User: How does this starting design, a 63-residue minibinder, sit on the eukaryotic protein 6542_t:CDS:1?

Target: MSLYFRVKNRRTTIFVTSNPQDEIYSIHKVLSSIISKDPKHIRLYNGDNLLDAGQTVESAGLTDEMVLGMTTFDEETDKWEELQIDKPEPADYEVSSYDEDNYGKGKAKA

Starting binder: NEILKALKILLKVLKKEGPPPNGRVIFPQKKGIMHVFDVKRIKIKKNKYIYIIKFKILYYKPQ

Predicted starting complex, target first:
């Protein structure tokens, strides 16, 4: 049985799957390929808690459909990125009074 | 079809969480392929939004 996680970094969400017995580092390796970073330069968080890459998904208490935070090591600044998980709500309300003239091009989709 | 499955998952997430992912949503596939949905949220009225979802297939370079 596979679990789905949403790995969030700023405005990007990467869906990953794992099995409960998989090490969390396997998630690091998948992300490494996608964002072209060394797996050791990736940190994963459950809330504010840094996940230990050596634990299994199950032993770390991860459950299906969880949201994980991700940070990477920024080699330009020689620092780890600060954890920034945009809450589901507030990311776009910054222009709450902005009117959009061309709305409605929206599409019913399949 | 993996693309339709990914879209269904994305739509479920958009409904469940209320605020959607703004920006890019990536579903990795085998062989360096990723199914990418660029999501743009447009405010049409107070507390009403429309989501424009554009689908792309991108490749990431294995390192």
């Amino acid at each position: 049985m596979s679990l789905y996680f949403r790995v969030k970094n700023r405005r990007t969400t990467i869906f990953v799957t794992s099995n409960p017995q998989d090490e969390i580092y396997s998630i690091h390796k998948v992300l490494s390929s996608i964002i072209s970073k060394d797996p050791k330069h990736i940190r994963l968080y459950n809330g504010d808690n840094l996940l230990d890459a050596g634990q299994t998904v199950e032993s770390a208490g991860l459950t299906d459909e969880m949201v994980l935070g991700m940070t990477t090591f920024d080699e330009e600044t020689d620092k780890w990125e600060e954890l920034q998980i945009d809450k589901p709500e507030p990311a776009d309300y910054e222009v709450s009074s902005y009117d959009e003239d061309n709305y409605g091009k929206g599409k019913a989709k399949a | 079809n993996e693309i339709l499955k990914a879209l269904k998952i994305l739509l479920k997430v958009l409904k469940k969480e209320g605020p959607p992912p703004n920006g890019r949503v990536i579903f990795p596939q085998k062989k360096g392929i990723m199914h990418v949905f660029d999501v743009k949220r447009i405010k049409i009225k107070k507390n009403k939004y429309i989501y424009i979802i554009k689908f792309k297939i991108l490749y990431y370079k294995p390192q």

Advisor: All structures and changes in binding here are computed, not measured. The binder's first strand pairs with the target's, R24 and I26 making backbone hydrogen bonds to target R11, T13 and F15. Binder I9 and V13, on the helix, join V25 and F27 around target F15, while I26, P28 and Y60 lie against target I34. Salt bridges link binder K12 and K16 to target E65, E17 to target R6 and K8, and R41 to target D92.

User: With P19R+I26F+P28K in the binder, is predicted binding tightened or loosened?

Advisor: Greatly loosened, by the look of it. Loop residue P19 rests on target E89, and strand residues I26 and P28 on target I14 and I34. The variant has no reliable placement, so its contacts are unknown. Bulk and charge may disrupt that nonpolar patch, but no single mutation can be blamed.

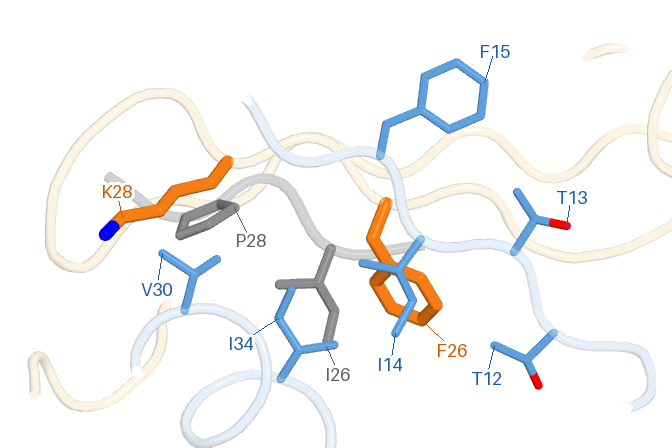
I26F and P28K near target I14, F15 and I34, with old side chains gray, new ones orange and target residues blue. Here and below, any dashes link polar atoms that lie close in one sampled model; only those that persist from model to model count as bonds in the text.

User: Is E17L+F27A+P28Y likely to strengthen binding?

Advisor: No, it probably weakens it severely, and again the binder cannot be placed with confidence. Leucine cannot form E17's salt bridges to target R6 and K8, alanine lacks the ring F27 sets against target F15, and tyrosine is much bulkier than P28. Any of these could matter.

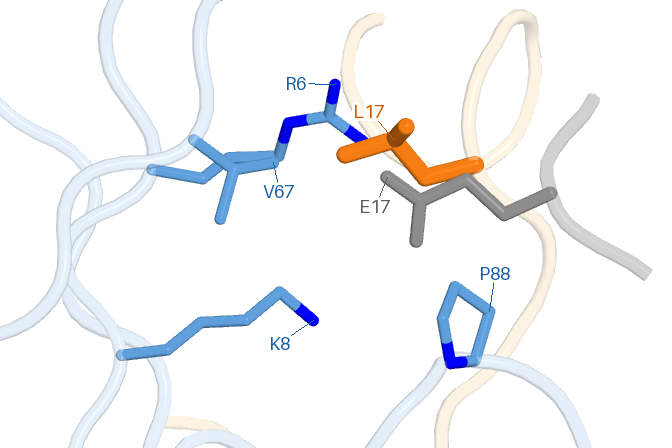
E17L, overlaid on the earlier pose, near target R6, K8 and P88.

User: What is the expected affinity change for I42T+I44V+I53R?

Advisor: A decrease, so the starting design stays. These positions on the second and third strands have no lasting target contact before or after, so contacts don't explain it. The binder moves, perhaps because replacing isoleucines disturbs its own sheet.

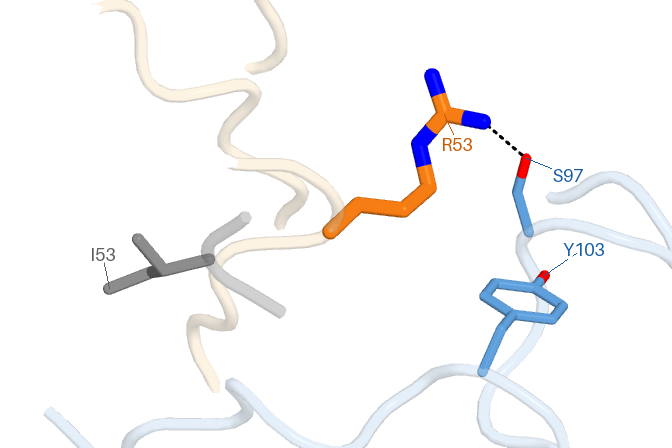
I53R near target S97 and Y103, with the old binder overlaid on the new pose.

User: Does P19G+V25Y tighten or loosen the modelled binding?

Advisor: It appears to tighten it greatly, and this becomes the working design. Y25 keeps valine's partners, target T13 and F15, but offers them a broad ring. G19 leaves target E89 and only grazes K87 and P88. The binder repositions, bringing its P20 against target R11 and D86, and its R24 near the like charge of R11. Fuller packing and a freer loop could both contribute.

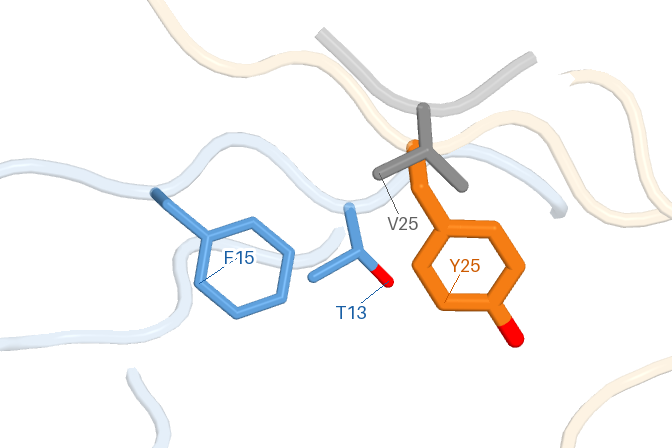
V25Y beside target T13 and F15.

User: Is R24E+F27I likely to strengthen binding?

Advisor: No, it probably weakens it. E24 keeps the strand pairing, removes the like-charge pairing with target R11 and hydrogen-bonds to target T12, and I27 still meets target F15. But the binder shifts, its P20 leaving target R11 and D86 and its N22 losing a hydrogen bond to R11. Those losses may outweigh gains such as a salt bridge from binder K16 to target E65.

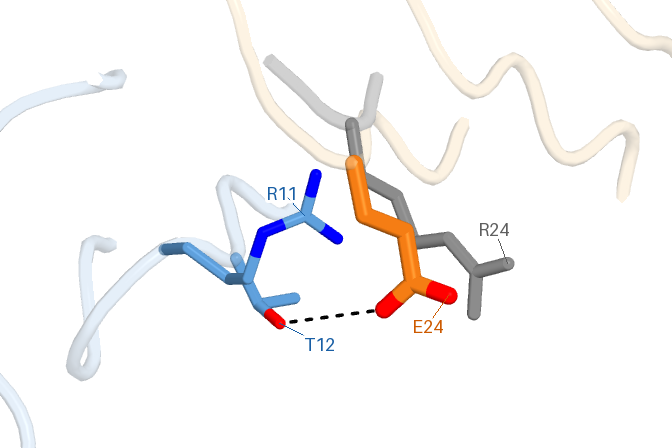
R24E near target R11 and T12, with the old binder overlaid on the new pose.

User: What affinity change is expected from G19A+K46G+K48I?

Advisor: None to speak of, so the working design stays. A19 skims target P88 much as glycine does, G46 gives up a faint contact with target D99, and position 48 stays off the target. The pose moves, but little seems to rest on these side chains.

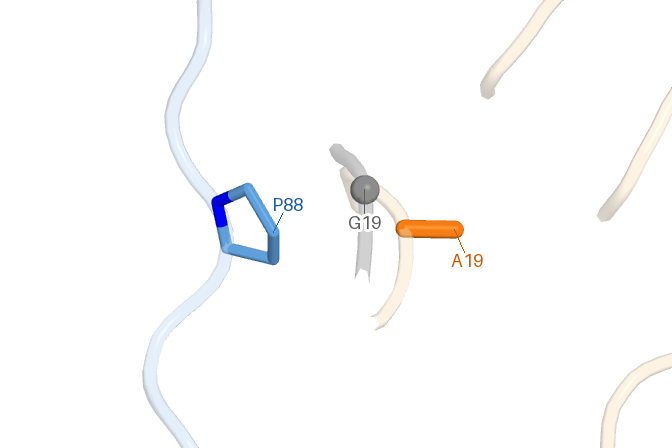
G19A near target P88, with the old binder overlaid on the new pose.

User: With N22S+R41A, is predicted binding tighter or looser?

Advisor: Looser, it seems. At the start of the first strand, S22 loses asparagine's backbone hydrogen bond to target R11. On the second strand, A41 cannot keep the salt bridge to target D92. Binder P20 also slips off target R11 and D86. Either lost polar link could be responsible.

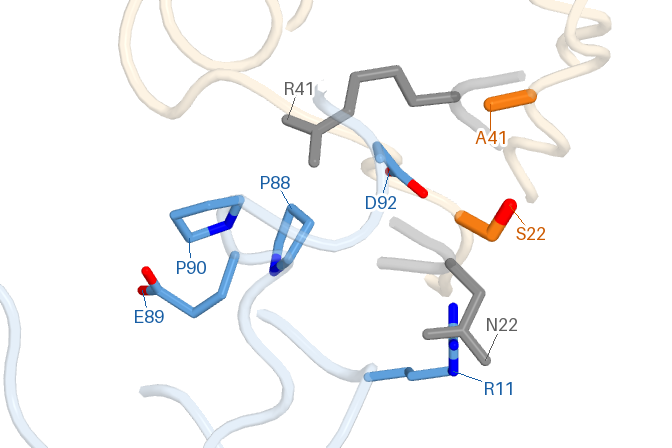
N22S and R41A near target R11, P88 and D92.

User: Is D38Y+K61A likely to strengthen binding?

Advisor: No, it is probably neutral and is not kept. Strand residue D38 only brushes target R11, as loop residue K61 does target S33, and neither replacement holds a contact. In the shifted pose, binder R24 hydrogen-bonds to target T12 and Y49 meets target Y93, with no evident net benefit.

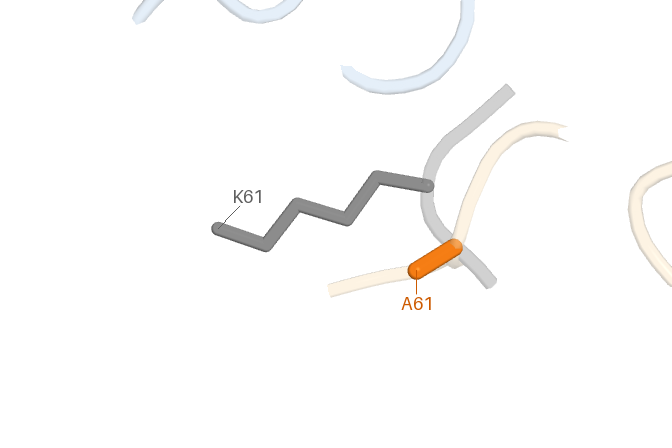
K61A, with no target residue close enough to draw.

User: What is the expected affinity change for P28H+K43F?

Advisor: A decrease. P28 touches both target I14 and I34, whereas the larger, more polar histidine keeps only I34. On the second strand, K43 has backbone hydrogen bonding with target Y93 and a salt bridge to D99, while F43 merely rests against Y93. Both sites lose something, so the cause may be shared.

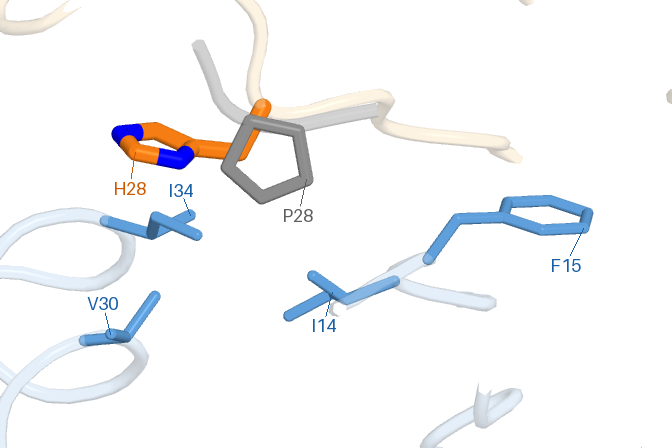
P28H near target I14, F15 and I34.

User: Does A6S+G18K+K48I tighten or loosen the modelled binding?

Advisor: It looks tighter, and all three mutations enter the working design. G18 hardly reaches target P88, but lysine's long chain lies against it. Helix position 6 and strand position 48 stay off the target. Salt bridges form from binder D38 to target R11 and from K16 to target E65, though K16 also nears the positive target R6. The added contacts plausibly help, but no mutation is isolated.

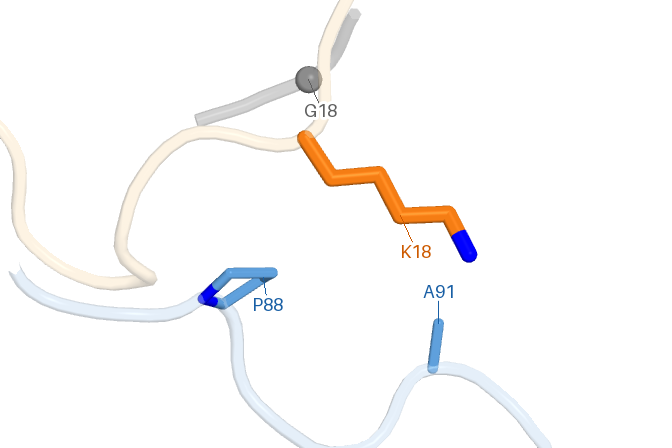
G18K near target P88 and A91, with the old binder overlaid on the new pose.

User: Is N22Y+K46H likely to strengthen binding?

Advisor: No, it is probably neutral, so neither is kept. Y22 trades the backbone hydrogen bond to target R11 for packing against that residue, which may be an even exchange. Loop position 46 makes no stable contact either way.

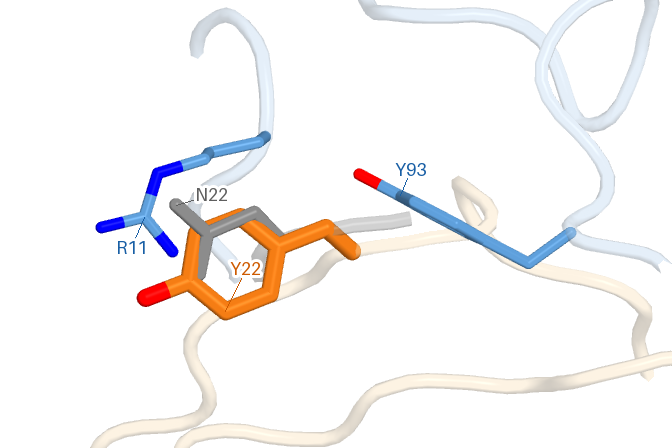
N22Y near target R11 and Y93.

User: What affinity change is expected from K16E+K18G?

Advisor: Essentially none, and the working design stands. E16 loses the salt bridge to target E65 but also the repulsion from target R6, which may cancel out. G18 surrenders most of the contact with target P88, suggesting that K18's packing is not essential here.

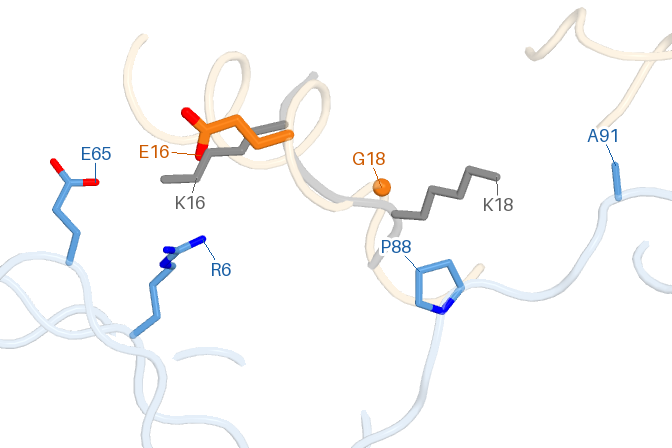
K16E and K18G near target R6, E65 and P88.

User: With G19E+K46G, is predicted binding tightened or loosened?

Advisor: Loosened, by the look of it. E19 loses glycine's light touch on target P88, and as the binder moves, its K18 leaves P88 and its P20 leaves target R11. Position 46 has no contact to lose and K46G appeared in a neutral step, so I suspect the loop takes poorly to glutamate at 19.

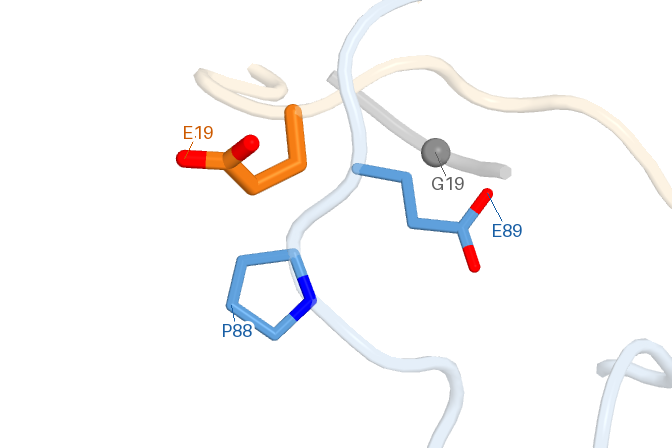
G19E near target P88 and E89, with the old binder overlaid on the new pose.

User: Is K16E+H35Y likely to strengthen binding?

Advisor: No, it is probably neutral and is set aside. E16 drops both the attraction to target E65 and the repulsion from target R6, again suggesting they balance. Position 35, on the second strand, stays clear of the target with either ring.

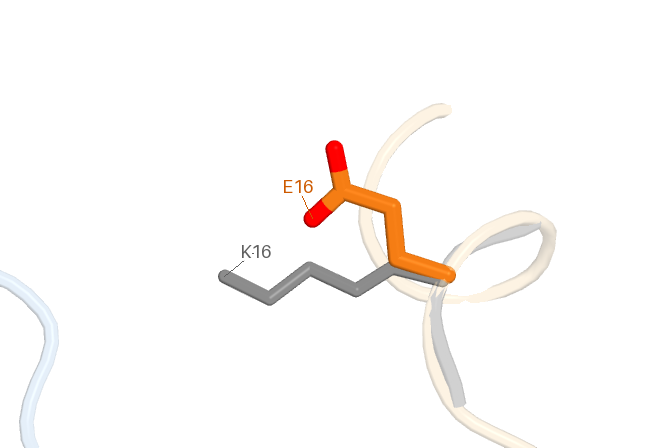
K16E, with the old binder overlaid on the new pose and no target residue close enough to draw.

User: What is the expected affinity change for I9L+I26K?

Advisor: An increase, and both join the working design. L9 meets target Y4 and F15 as isoleucine does. K26 keeps the backbone bonds to target T13 and F15 and the packing on T12 and I14, presumably through its hydrocarbon stem. Binder R24 stops packing on target T12. These contacts don't explain the gain.

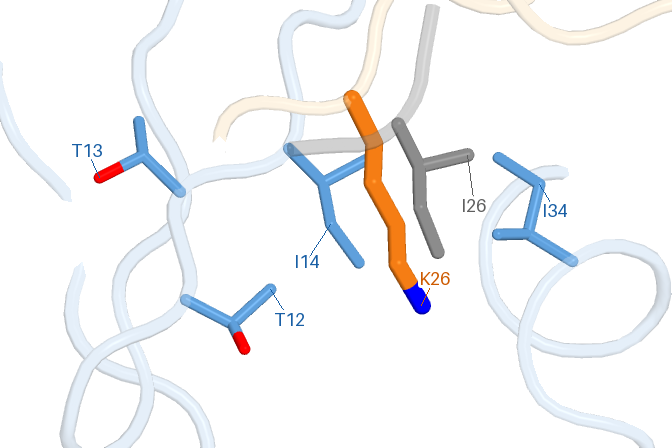
I26K near target T12, T13, I14 and I34.

User: Does L9Q+R24K+D38N tighten or loosen the modelled binding?

Advisor: It appears to loosen it. Polar Q9 keeps target Y4 but loses F15, and uncharged N38 gives up the salt bridge to target R11. K24 reproduces arginine's backbone bonds and like-charge pairing, so the other two mutations are the likelier causes.

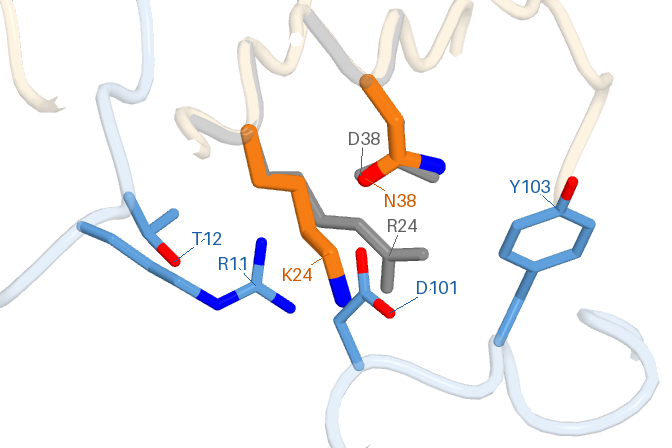
R24K and D38N near target R11 and T12, with the old binder overlaid on the new pose.

User: Is L9F+R41V+Y49R likely to strengthen binding?

Advisor: No, it probably weakens it sharply. F9 still meets target Y4 and F15, but V41 loses arginine's hydrogen bond to the backbone of target P88 and only grazes Y93. Position 49 stays off the target. The binder shifts, separating its V13, K18 and P20 from target R6, P88 and R11 respectively, though P20 picks up P88. Crowding at 9 or the missing arginine could be behind this.

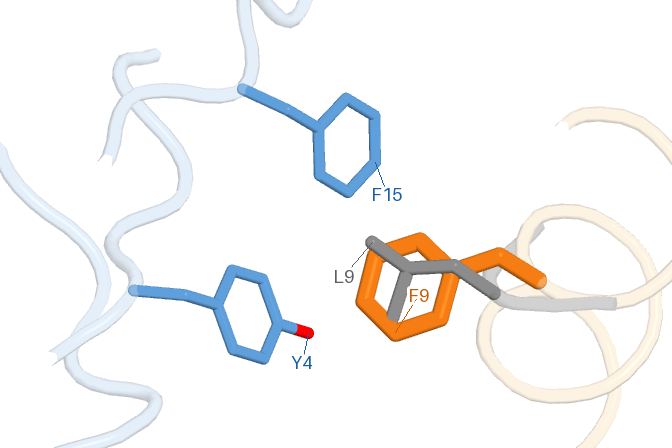
L9F beside target Y4 and F15.

User: What affinity change is expected from K18G+K26I?

Advisor: A decrease, so both lysines stay. G18 retains only a trace of contact with target P88. I26 keeps the strand pairing and target I14, but packs on I34 in place of T12. Since K18G was tolerated alongside K16E, this hints that lysine suits position 26 better, though the backgrounds differ.

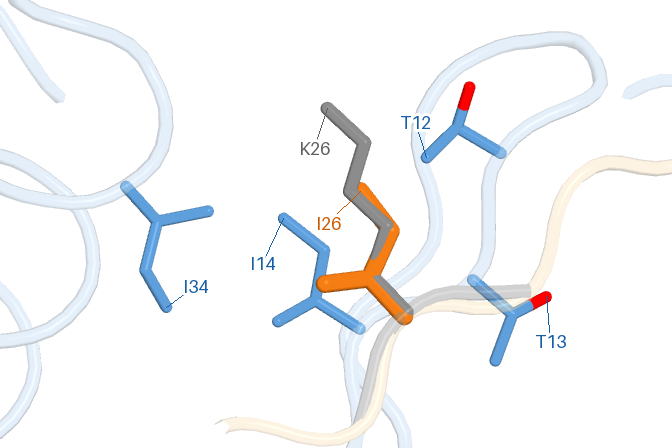
K26I near target T12, T13, I14 and I34.

User: Which design comes out best overall?

Advisor: The one carrying A6S+I9L+G18K+P19G+V25Y+I26K+K48I, which is predicted to bind far better than the start, with a confidently modelled interface.

Final binder: NEILKSLKLLLKVLKKEKGPPNGRYKFPQKKGIMHVFDVKRIKIKKNIYIYIIKFKILYYKPQ

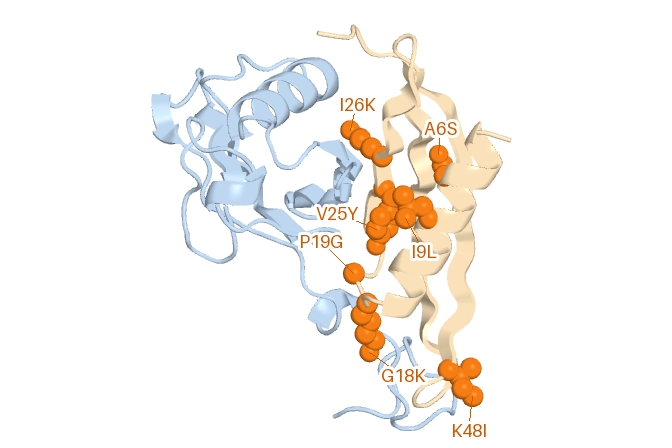
The final complex, with the target pale blue, the binder pale orange and side chains that differ from the start as orange spheres.

User: What does this target want from a binder?

Advisor: The predictions favor a strand at binder positions 24 to 26 that pairs with the backbone of target R11, T13 and F15. Around target F15 they favor nonpolar and aromatic packing from L9, V13, Y25 and F27. Lysine suits 26, lying along target T12 and I14, and compact P28 fits against target I14 and I34.

In the binder's loop, they favor glycine or alanine at 19, with P20 against target R11 and D86. The favored polar links are E17 to target R6 and K8, D38 to target R11, and R41 to the target's stretch from P88 to D92. Binder positions 16, 35, 46 and 61 look tolerant.

The changes to avoid are those seen in variants predicted to bind worse: large or charged residues at 19 or 28, glutamine or phenylalanine at 9, losing the ring at 27 or the arginine at 41, and replacing the sheet's isoleucines at 42, 44 and 53. Because mutations always came in groups, each of these preferences is an inference.